# Reading a nanobody interface, swap by swap

The target is a ribosomal subunit interface protein from a Candidatus Saccharibacteria bacterium: MIHTVSAEGFDLTPKLQKYTAGKVKDIQKYIPRNARESAVLAIHFKENKKRQEKTCTLALQLPHSTLAAKETTTHMYAAFDIAIVEMRRQLADYKGKHSKYGLRHRFTRRLKRT

The starting nanobody is: QVQLQESGGGLVQAGGSLRLSCAASGSTDNVVFMGWYRQAPGKEREQVAGILFGDAKAYADSVKGRFTISRDNDTVYLQMNSLKPEDTAVYYCAANAFDPGGRLRADDYWGQGTQVTVSS

Predicted structure:
């Protein structure tokens, strides 16, 4: 999976970069195997120092749809972690709609209704 | 609240080119993705190309080297070269945007679609 990381309002620290790389590896497990090569994840960290707001925005393009999640807190790692949890929830929904298992389940339900 | 208007579809011979446009209007400040999906009859909608924030670009393997996505302000373009009959589909512009001050999950916006037909 290809990913990009950007920052606004501060410079990315080596610690945050390493943490991000680890989370990207973890979230890749929730992407369907046949979609991992074509998936692109954009990660944006924004700091508003005047409001003491830390925002993480995620966008993930997949073969059947694009998913996006964003969270703002007072701590950047917390914002990132919460956005990642939401992305995993959206990936679970995506898998249910577009996996081989999900396709078989939809066909079975259609047959029962008819 | 984002409105998407596609244009540029049509009929073309195999090996030809088309350029699709998608103009976004409304509340475009929090758009984090714009791009294209396509759907052929009897198939699931599939990725073609997209631009995420920070100019990250994604392409389906089937179109790499033939299609180029670009952006000018709130308009996204898809240059389609070396077209093949298997590229025949309805092409949908798509966007993901958060409400102003919105958090957690973005809203999905879709255009009405534009037909691309590639004859052999």
């Amino acid at each position: 999976m290809i990913h990009t990381v950007s920052a606004e309002g501060f410079d990315l620290t080596p610690k945050l970069q390493k943490y991000t790389a680890g989370k990207v590896k973890d979230i890749q497990k929730y992407i369907p195997r046949n979609a991992r090569e074509s998936a692109v994840l954009a990660i944006h960290f924004k700091e508003n120092k005047k409001r003491q707001e830390k925002t993480c925005t995620l966008a993930l393009q997949l073969p059947h749809s694009t998913l996006a999640a964003k969270e703002t807190t007072t701590h950047m790692y917390a914002a990132f972690d919460i956005a990642i949890v939401e992305m995993r929830r959206q990936l679970a929904d995506y898998k249910g709609k577009h996996s081989k298992y999900g396709l078989r389940h939809r066909f079975t339900r259609r047959l029962k209704r008819t | 609240q984002v409105q998407l208007q596609e244009s540029g579809g049509g009929l073309v011979q195999a090996g030809g080119s088309l350029r699709l446009s998608c103009a976004a209007s409304g509340s475009t400040d929090n758009v984090v993705f714009m791009g294209w999906y396509r759907q052929a009859p009897g198939k699931e909608r599939e990725q073609v190309a997209g631009i995420l924030f920070g100019d990250a670009k994604a392409y389906a393997d089937s179109v790499k080297g033939r299609f180029t996505i670009s952006r000018d302000n709130d308009t996204v373009y898809l240059q389609m070269n070396s077209l093949k009959p298997e590229d025949t589909a309805v092409y949908y512009c798509a966007a993901n945007a958060f409400d102003p001050g919105g958090r957690l999950r973005a809203d999905d916006y879709w255009g009405q679609g534009t037909q691309v037909t590639v004859s052999s």

The site covers a β-sheet face, including target V40, A42, H44, T57, A59, Q61 and the strand through T66 to E71, plus a helix bearing E86 and Q90. All three of the binder's CDR loops and part of its framework meet it.

No experiment backs these structures or outcomes; both are predictions. Numbering is sequential along each chain, with no antibody scheme. Each step makes swaps in the template, the best binder so far.

## 1. F33N, N96F and R105K

What happens when CDR1 takes F33N while CDR3 takes N96F and R105K?

Prediction: binding is greatly reduced. N33 hydrogen-bonds to target Q61 and T66, where phenylalanine packed. F96 loses the hydrogen bond to the target's T66 backbone, and K105 keeps neither of arginine's salt bridges to target E86 and D93. The pose shifts, and no single swap can be blamed.

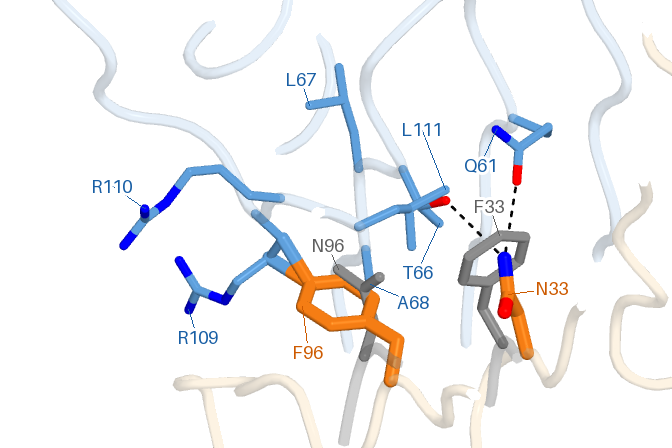
F33N and N96F near target Q61, T66 and A68, with old side chains gray, new ones orange and target residues blue. These views use one predicted model apiece and draw its polar contacts as dashes; the text goes by what most predictions agree on, which may be fewer bonds.

## 2. F33L and N96T

How do F33L and N96T fare?

Prediction: the pair ranks worse. Both residues keep their packing partners, but T96 lacks asparagine's bond to the target's T66 backbone, and framework Y37 lets go of target H64 and S65. Those losses may explain the decline.

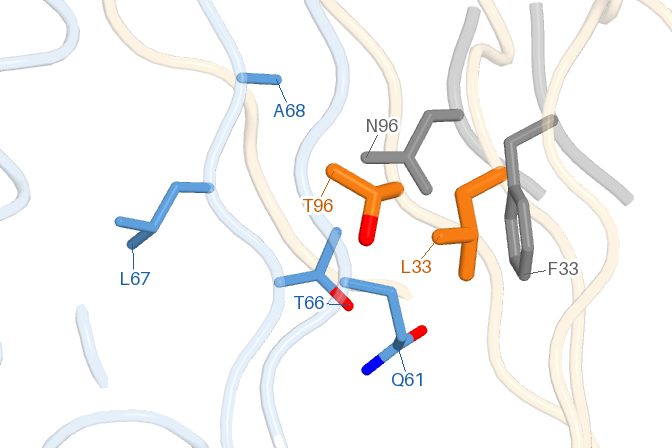
F33L and N96T beside target Q61, T66 and A68.

## 3. A106T

Does a branched side chain suit CDR3, as in A106T?

Prediction: this is a poorer predicted binder. A106 pairs its backbone with that of target A68, whereas T106 makes no lasting contact and the pose moves. Threonine may disturb the local backbone geometry.

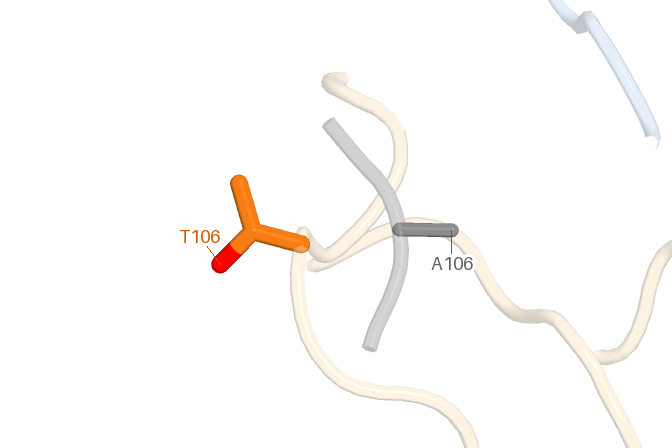
A106T, with the old binder overlaid on the new pose and no target residue near enough to draw.

## 4. F53A, F98I and G102S

What follows from F53A in CDR2, with F98I and G102S in CDR3?

Prediction: the design ranks far worse, with no reliable pose. In the template, F53 spreads over target A42 to H44 and T57 to A59, F98 covers target A68 to K70, and G102's backbone bonds to target K70. Removing both rings may cost too much packing, though the serine could also matter.

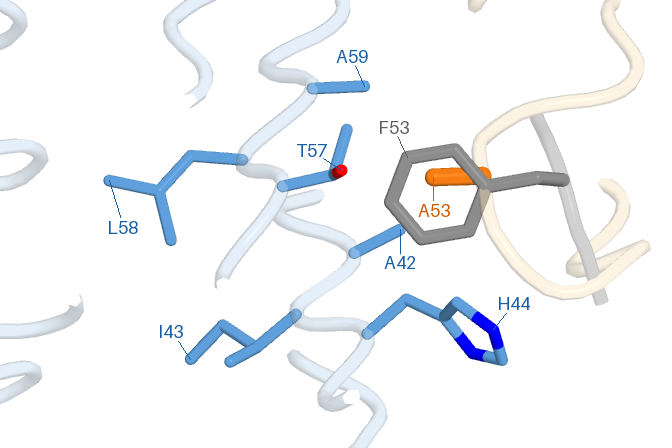
F53A beside target A42, H44, T57 and A59.

## 5. G50H, A56V and F98Y

What if CDR2 gains G50H and A56V, and CDR3 gains F98Y?

Prediction: a much weaker binder is expected, and its placement is uncertain. In the template, G50 only grazes target Q61, and A56 grazes target T4 and V40. All three swaps add bulk, so crowding is plausible.

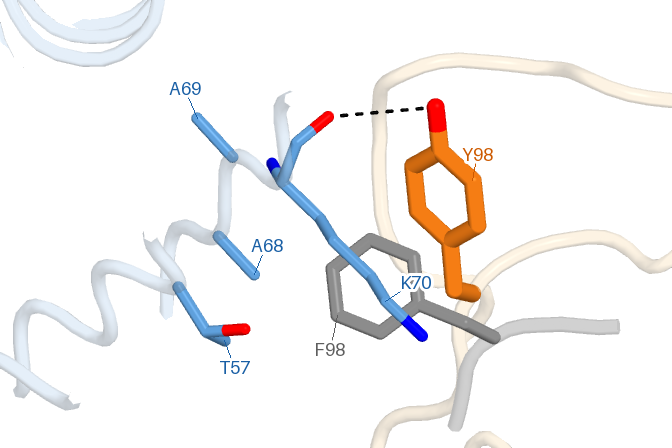
F98Y near target T57, A68, A69 and K70.

## 6. L104F

How does a ring in CDR3, L104F, compare with leucine?

Prediction: binding is reduced. F104 still packs against target E86, but its backbone bonds to target Q90 instead of K70, which binder R103 takes over. The ring may push the loop into a less favorable alignment.

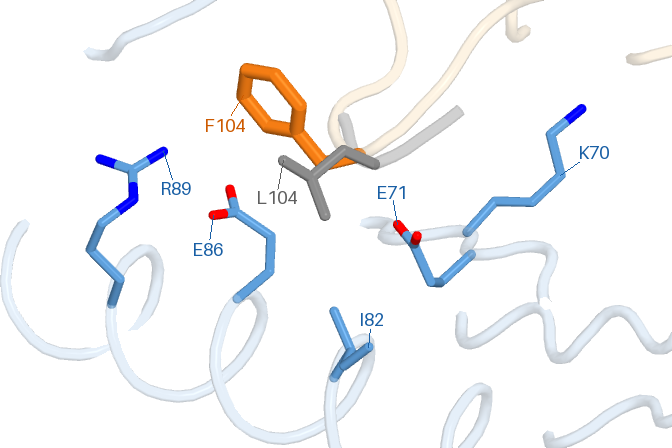
L104F among target K70, E71, I82, E86 and R89.

## 7. A58L

What does A58L do in CDR2?

Prediction: it ranks worse. Alanine touches target V40 and Q61, while leucine keeps only Q61. Binder Y37 also loses backbone bonds to target S65 and T66, although binder N30 gains a bond to target K70. Leucine's shape may fit this spot poorly.

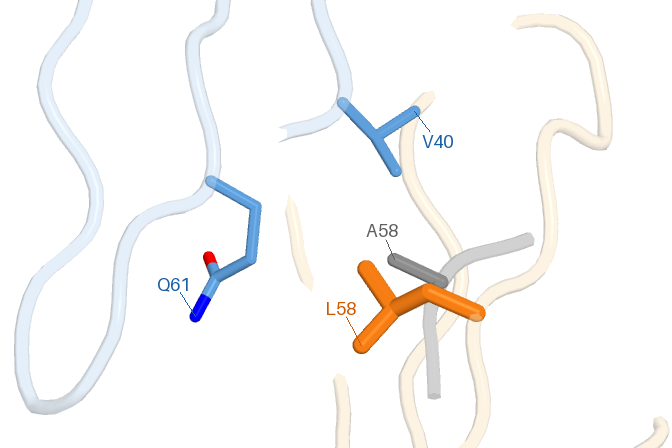
A58L beside target V40 and Q61.

## 8. G50H and N96H

Where does the histidine pair G50H and N96H lead?

Prediction: binding is sharply reduced, and no dependable pose emerges. One ring replaces the glycine near target Q61, and the other replaces the asparagine bonded to target T66. Either could be responsible.

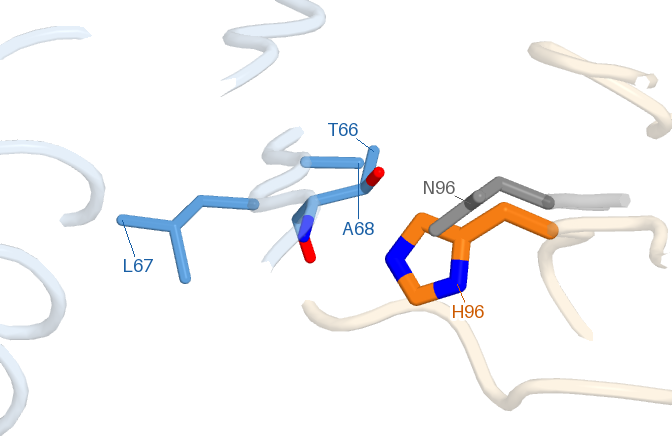
N96H near target T66, L67 and A68.

## 9. V32I, G50H and F98Y

And if V32I in CDR1 accompanies G50H and F98Y?

Prediction: this is a far poorer predicted binder, again without a trustworthy pose. The template's V32 lightly brushes target T57, A59 and A68. G50H recurs from steps 5 and 8, which casts suspicion on it and leaves V32I and F98Y unresolved.

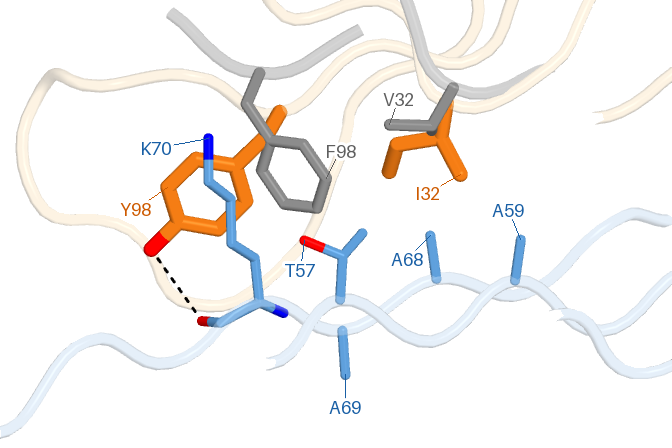
F98Y and V32I near target T57, A59, A68 and K70.

## 10. L52F and A106W

How are the aromatic swaps L52F and A106W received?

Prediction: the pair ranks far worse and cannot be placed with confidence. In the template, L52 rests on target A42 and A59, and A106 lies against the target's A68 backbone. Either ring might hold the surfaces apart.

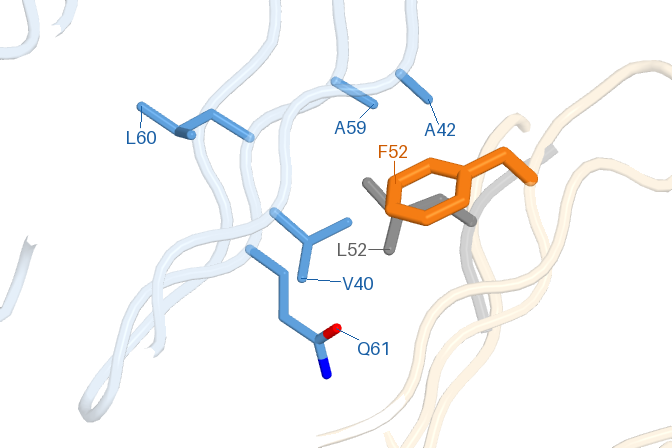
L52F near target V40, A42, A59 and Q61.

## 11. G50L

What does G50L do by itself?

Prediction: binding is greatly reduced, with no credible pose. This isolates position 50, near target Q61. Together with the histidine variants, it suggests that a bulky side chain has no room here, either against the target or within the binder.

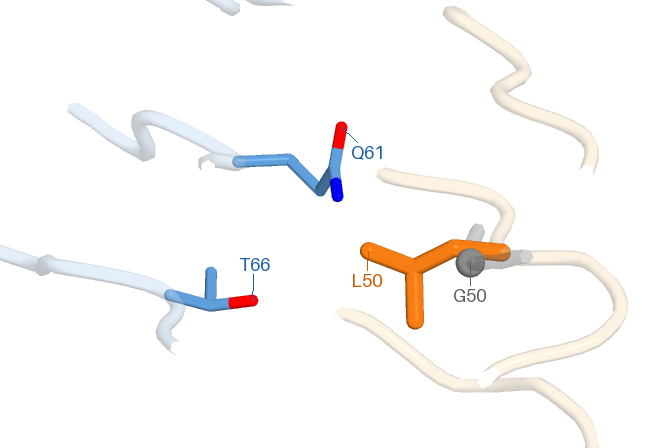
G50L beside target Q61 and T66.

## 12. F53I and L104T

What comes of two smaller, branched residues, F53I and L104T?

Prediction: binding is improved, and this becomes the template. I53 narrows the ring's broad footprint to target H44 and T57. T104 keeps the backbone pairing with target K70 but leaves E86. Binder V32 now packs on target T57 and binder Q47 bonds to target Q61, while A106 loses its backbone pairing. Less bulk may let the loops settle, but the credit cannot be divided.

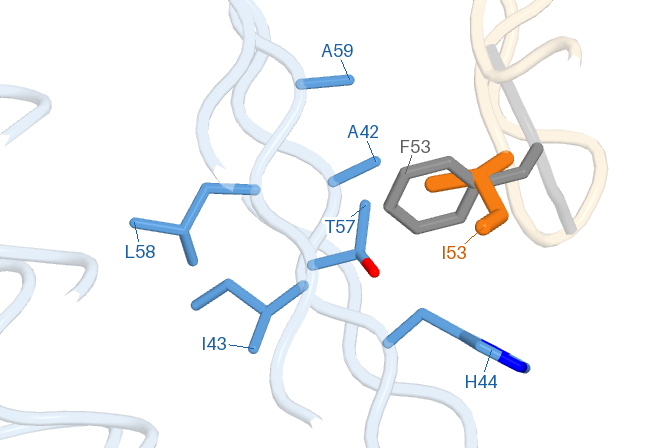
F53I beside target A42, H44, T57 and A59.

## 13. N96A and A106L

What if CDR3 redistributes its bulk through N96A and A106L?

Prediction: binding is essentially unchanged, so the template stays. A96 gives up target T66, while L106 packs against target T66 and A68 in a shifted pose. One swap may compensate for the other.

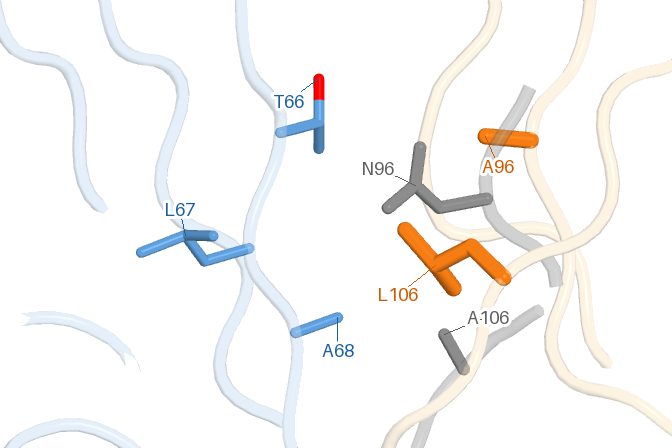
A106L and N96A near target T66, L67 and A68.

## 14. F33H, L52W and R105Q

How does the template respond to F33H, L52W and R105Q?

Prediction: a weaker binder is expected. H33 trades packing on target Q61 and T66 for a hydrogen bond to Q61. W52 reaches target V40 but leaves A59 and L60, and position 105 stays marginal. The pose shifts, with the cause unresolved.

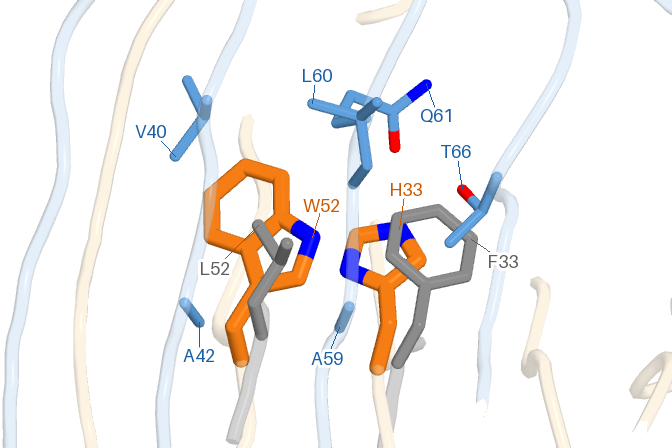
L52W and F33H near target V40, A42, Q61 and T66.

## 15. I53Y

What happens when I53Y returns a ring to CDR2?

Prediction: the design ranks worse. Tyrosine touches the same target residues, H44 and T57, while binder Q47 loses its bond to target Q61. A compact aliphatic side chain seems to suit this patch better.

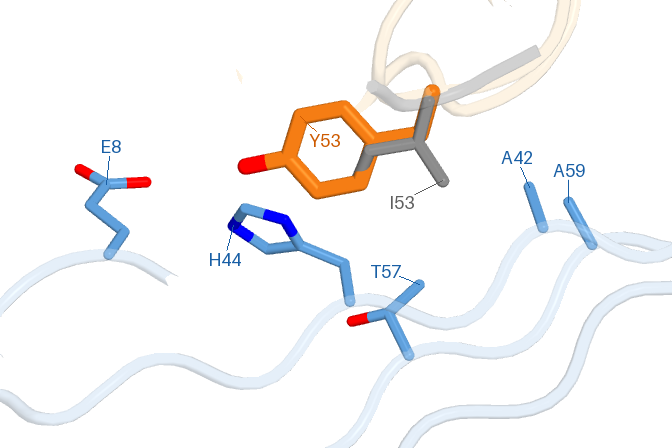
I53Y near target E8, H44 and T57.

## 16. I53Y and A56K

Does pairing I53Y with A56K change the picture?

Prediction: this too is a poorer predicted binder than the template. Y53 stays on target H44 and T57, and K56 extends alanine's contact with target T4 to V40. Binder Q47 loses hold of target Q61. Whatever lysine contributes, it does not offset the tyrosine.

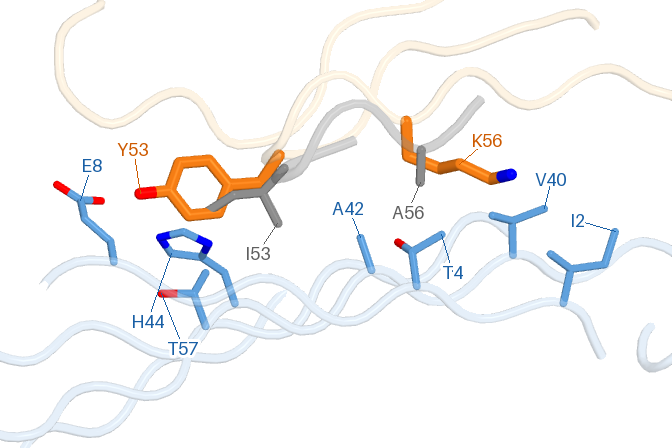
I53Y and A56K near target T4, V40, H44 and T57.

## 17. A58I

What does A58I do on the current template?

Prediction: binding is improved, and the swap is carried forward. Isoleucine keeps target V40 and adds Q61. Binder L52 also reaches target V40, and binder N30 bonds to target K70, though Y37 leaves target L62 and H64. Leucine lost V40 in step 7, so branching close to the backbone may matter, but the templates differ.

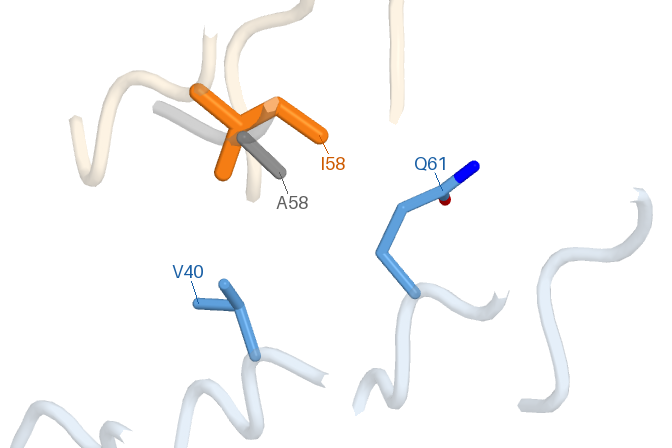
A58I beside target V40 and Q61.

## 18. F33M, A56T and D108K

What about one swap in each CDR: F33M, A56T and D108K?

Prediction: the trio ranks better and becomes the template. M33 keeps target Q61 but releases T66. T56 adds a hydrogen bond to the existing packing on target T4, and binder R103 pairs its backbone with target K70. Position 108 has no stable target contact before or after. The T4 bond is a plausible contributor, but no swap is isolated.

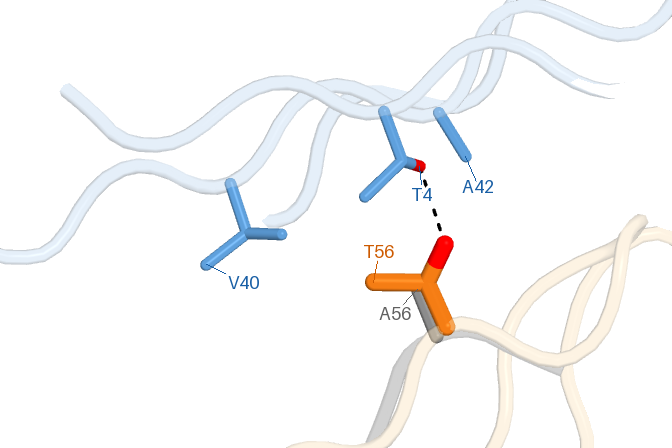
A56T near target T4, V40 and A42.

## 19. N30Q

Does lengthening a CDR1 amide, N30Q, matter?

Prediction: the ranking is about the same, and N30 stays. Both amides hydrogen-bond to target K70, whose flexible side chain can probably accommodate either length.

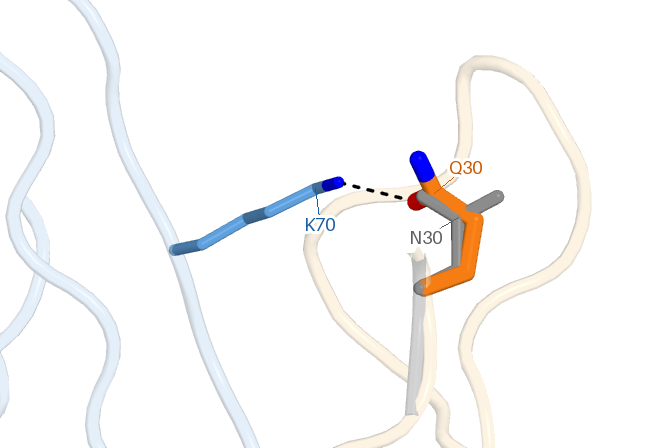
N30Q beside target K70.

## What this target wants

The best design comes from step 18 and carries F33M, F53I, A56T, A58I, L104T and D108K. It ranks far better than the start, with a confidently modelled interface.

Its sequence is: QVQLQESGGGLVQAGGSLRLSCAASGSTDNVVMMGWYRQAPGKEREQVAGILIGDTKIYADSVKGRFTISRDNDTVYLQMNSLKPEDTAVYYCAANAFDPGGRTRADKYWGQGTQVTVSS

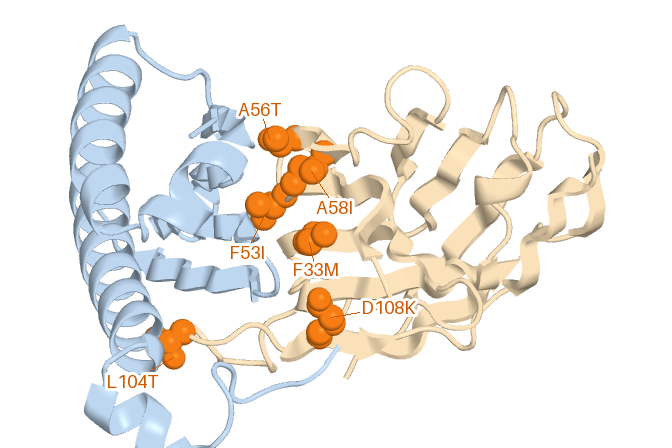
The final complex, with the target pale blue, the binder pale orange and side chains that differ from the start as orange spheres.

Across the sheet, the predictions favor medium-sized hydrophobic side chains. Binder L52 covers target V40 and A42, I53 meets target H44 and T57, and I58 bridges target V40 and Q61. Binder V32 and M33 add packing, while F98 lies along target A68 to K70 and N96 rests on target T66.

Polar contacts surround this packing. The favored design offers a hydroxyl at 56 for target T4 and an amide at 30 for target K70. Binder R103 pairs with the target's K70 backbone and forms a salt bridge with target E71, and the small T104 meets target E86 and Q90. Binder D107 forms a salt bridge with target K112, although binder R105 brings a like charge nearby.

The predictions favor keeping glycine at 50. Each on its own template, the single swaps argue against tyrosine at 53, leucine at 58, phenylalanine at 104 and threonine at 106. On this surface, the shape of a side chain appears to matter more than added bulk.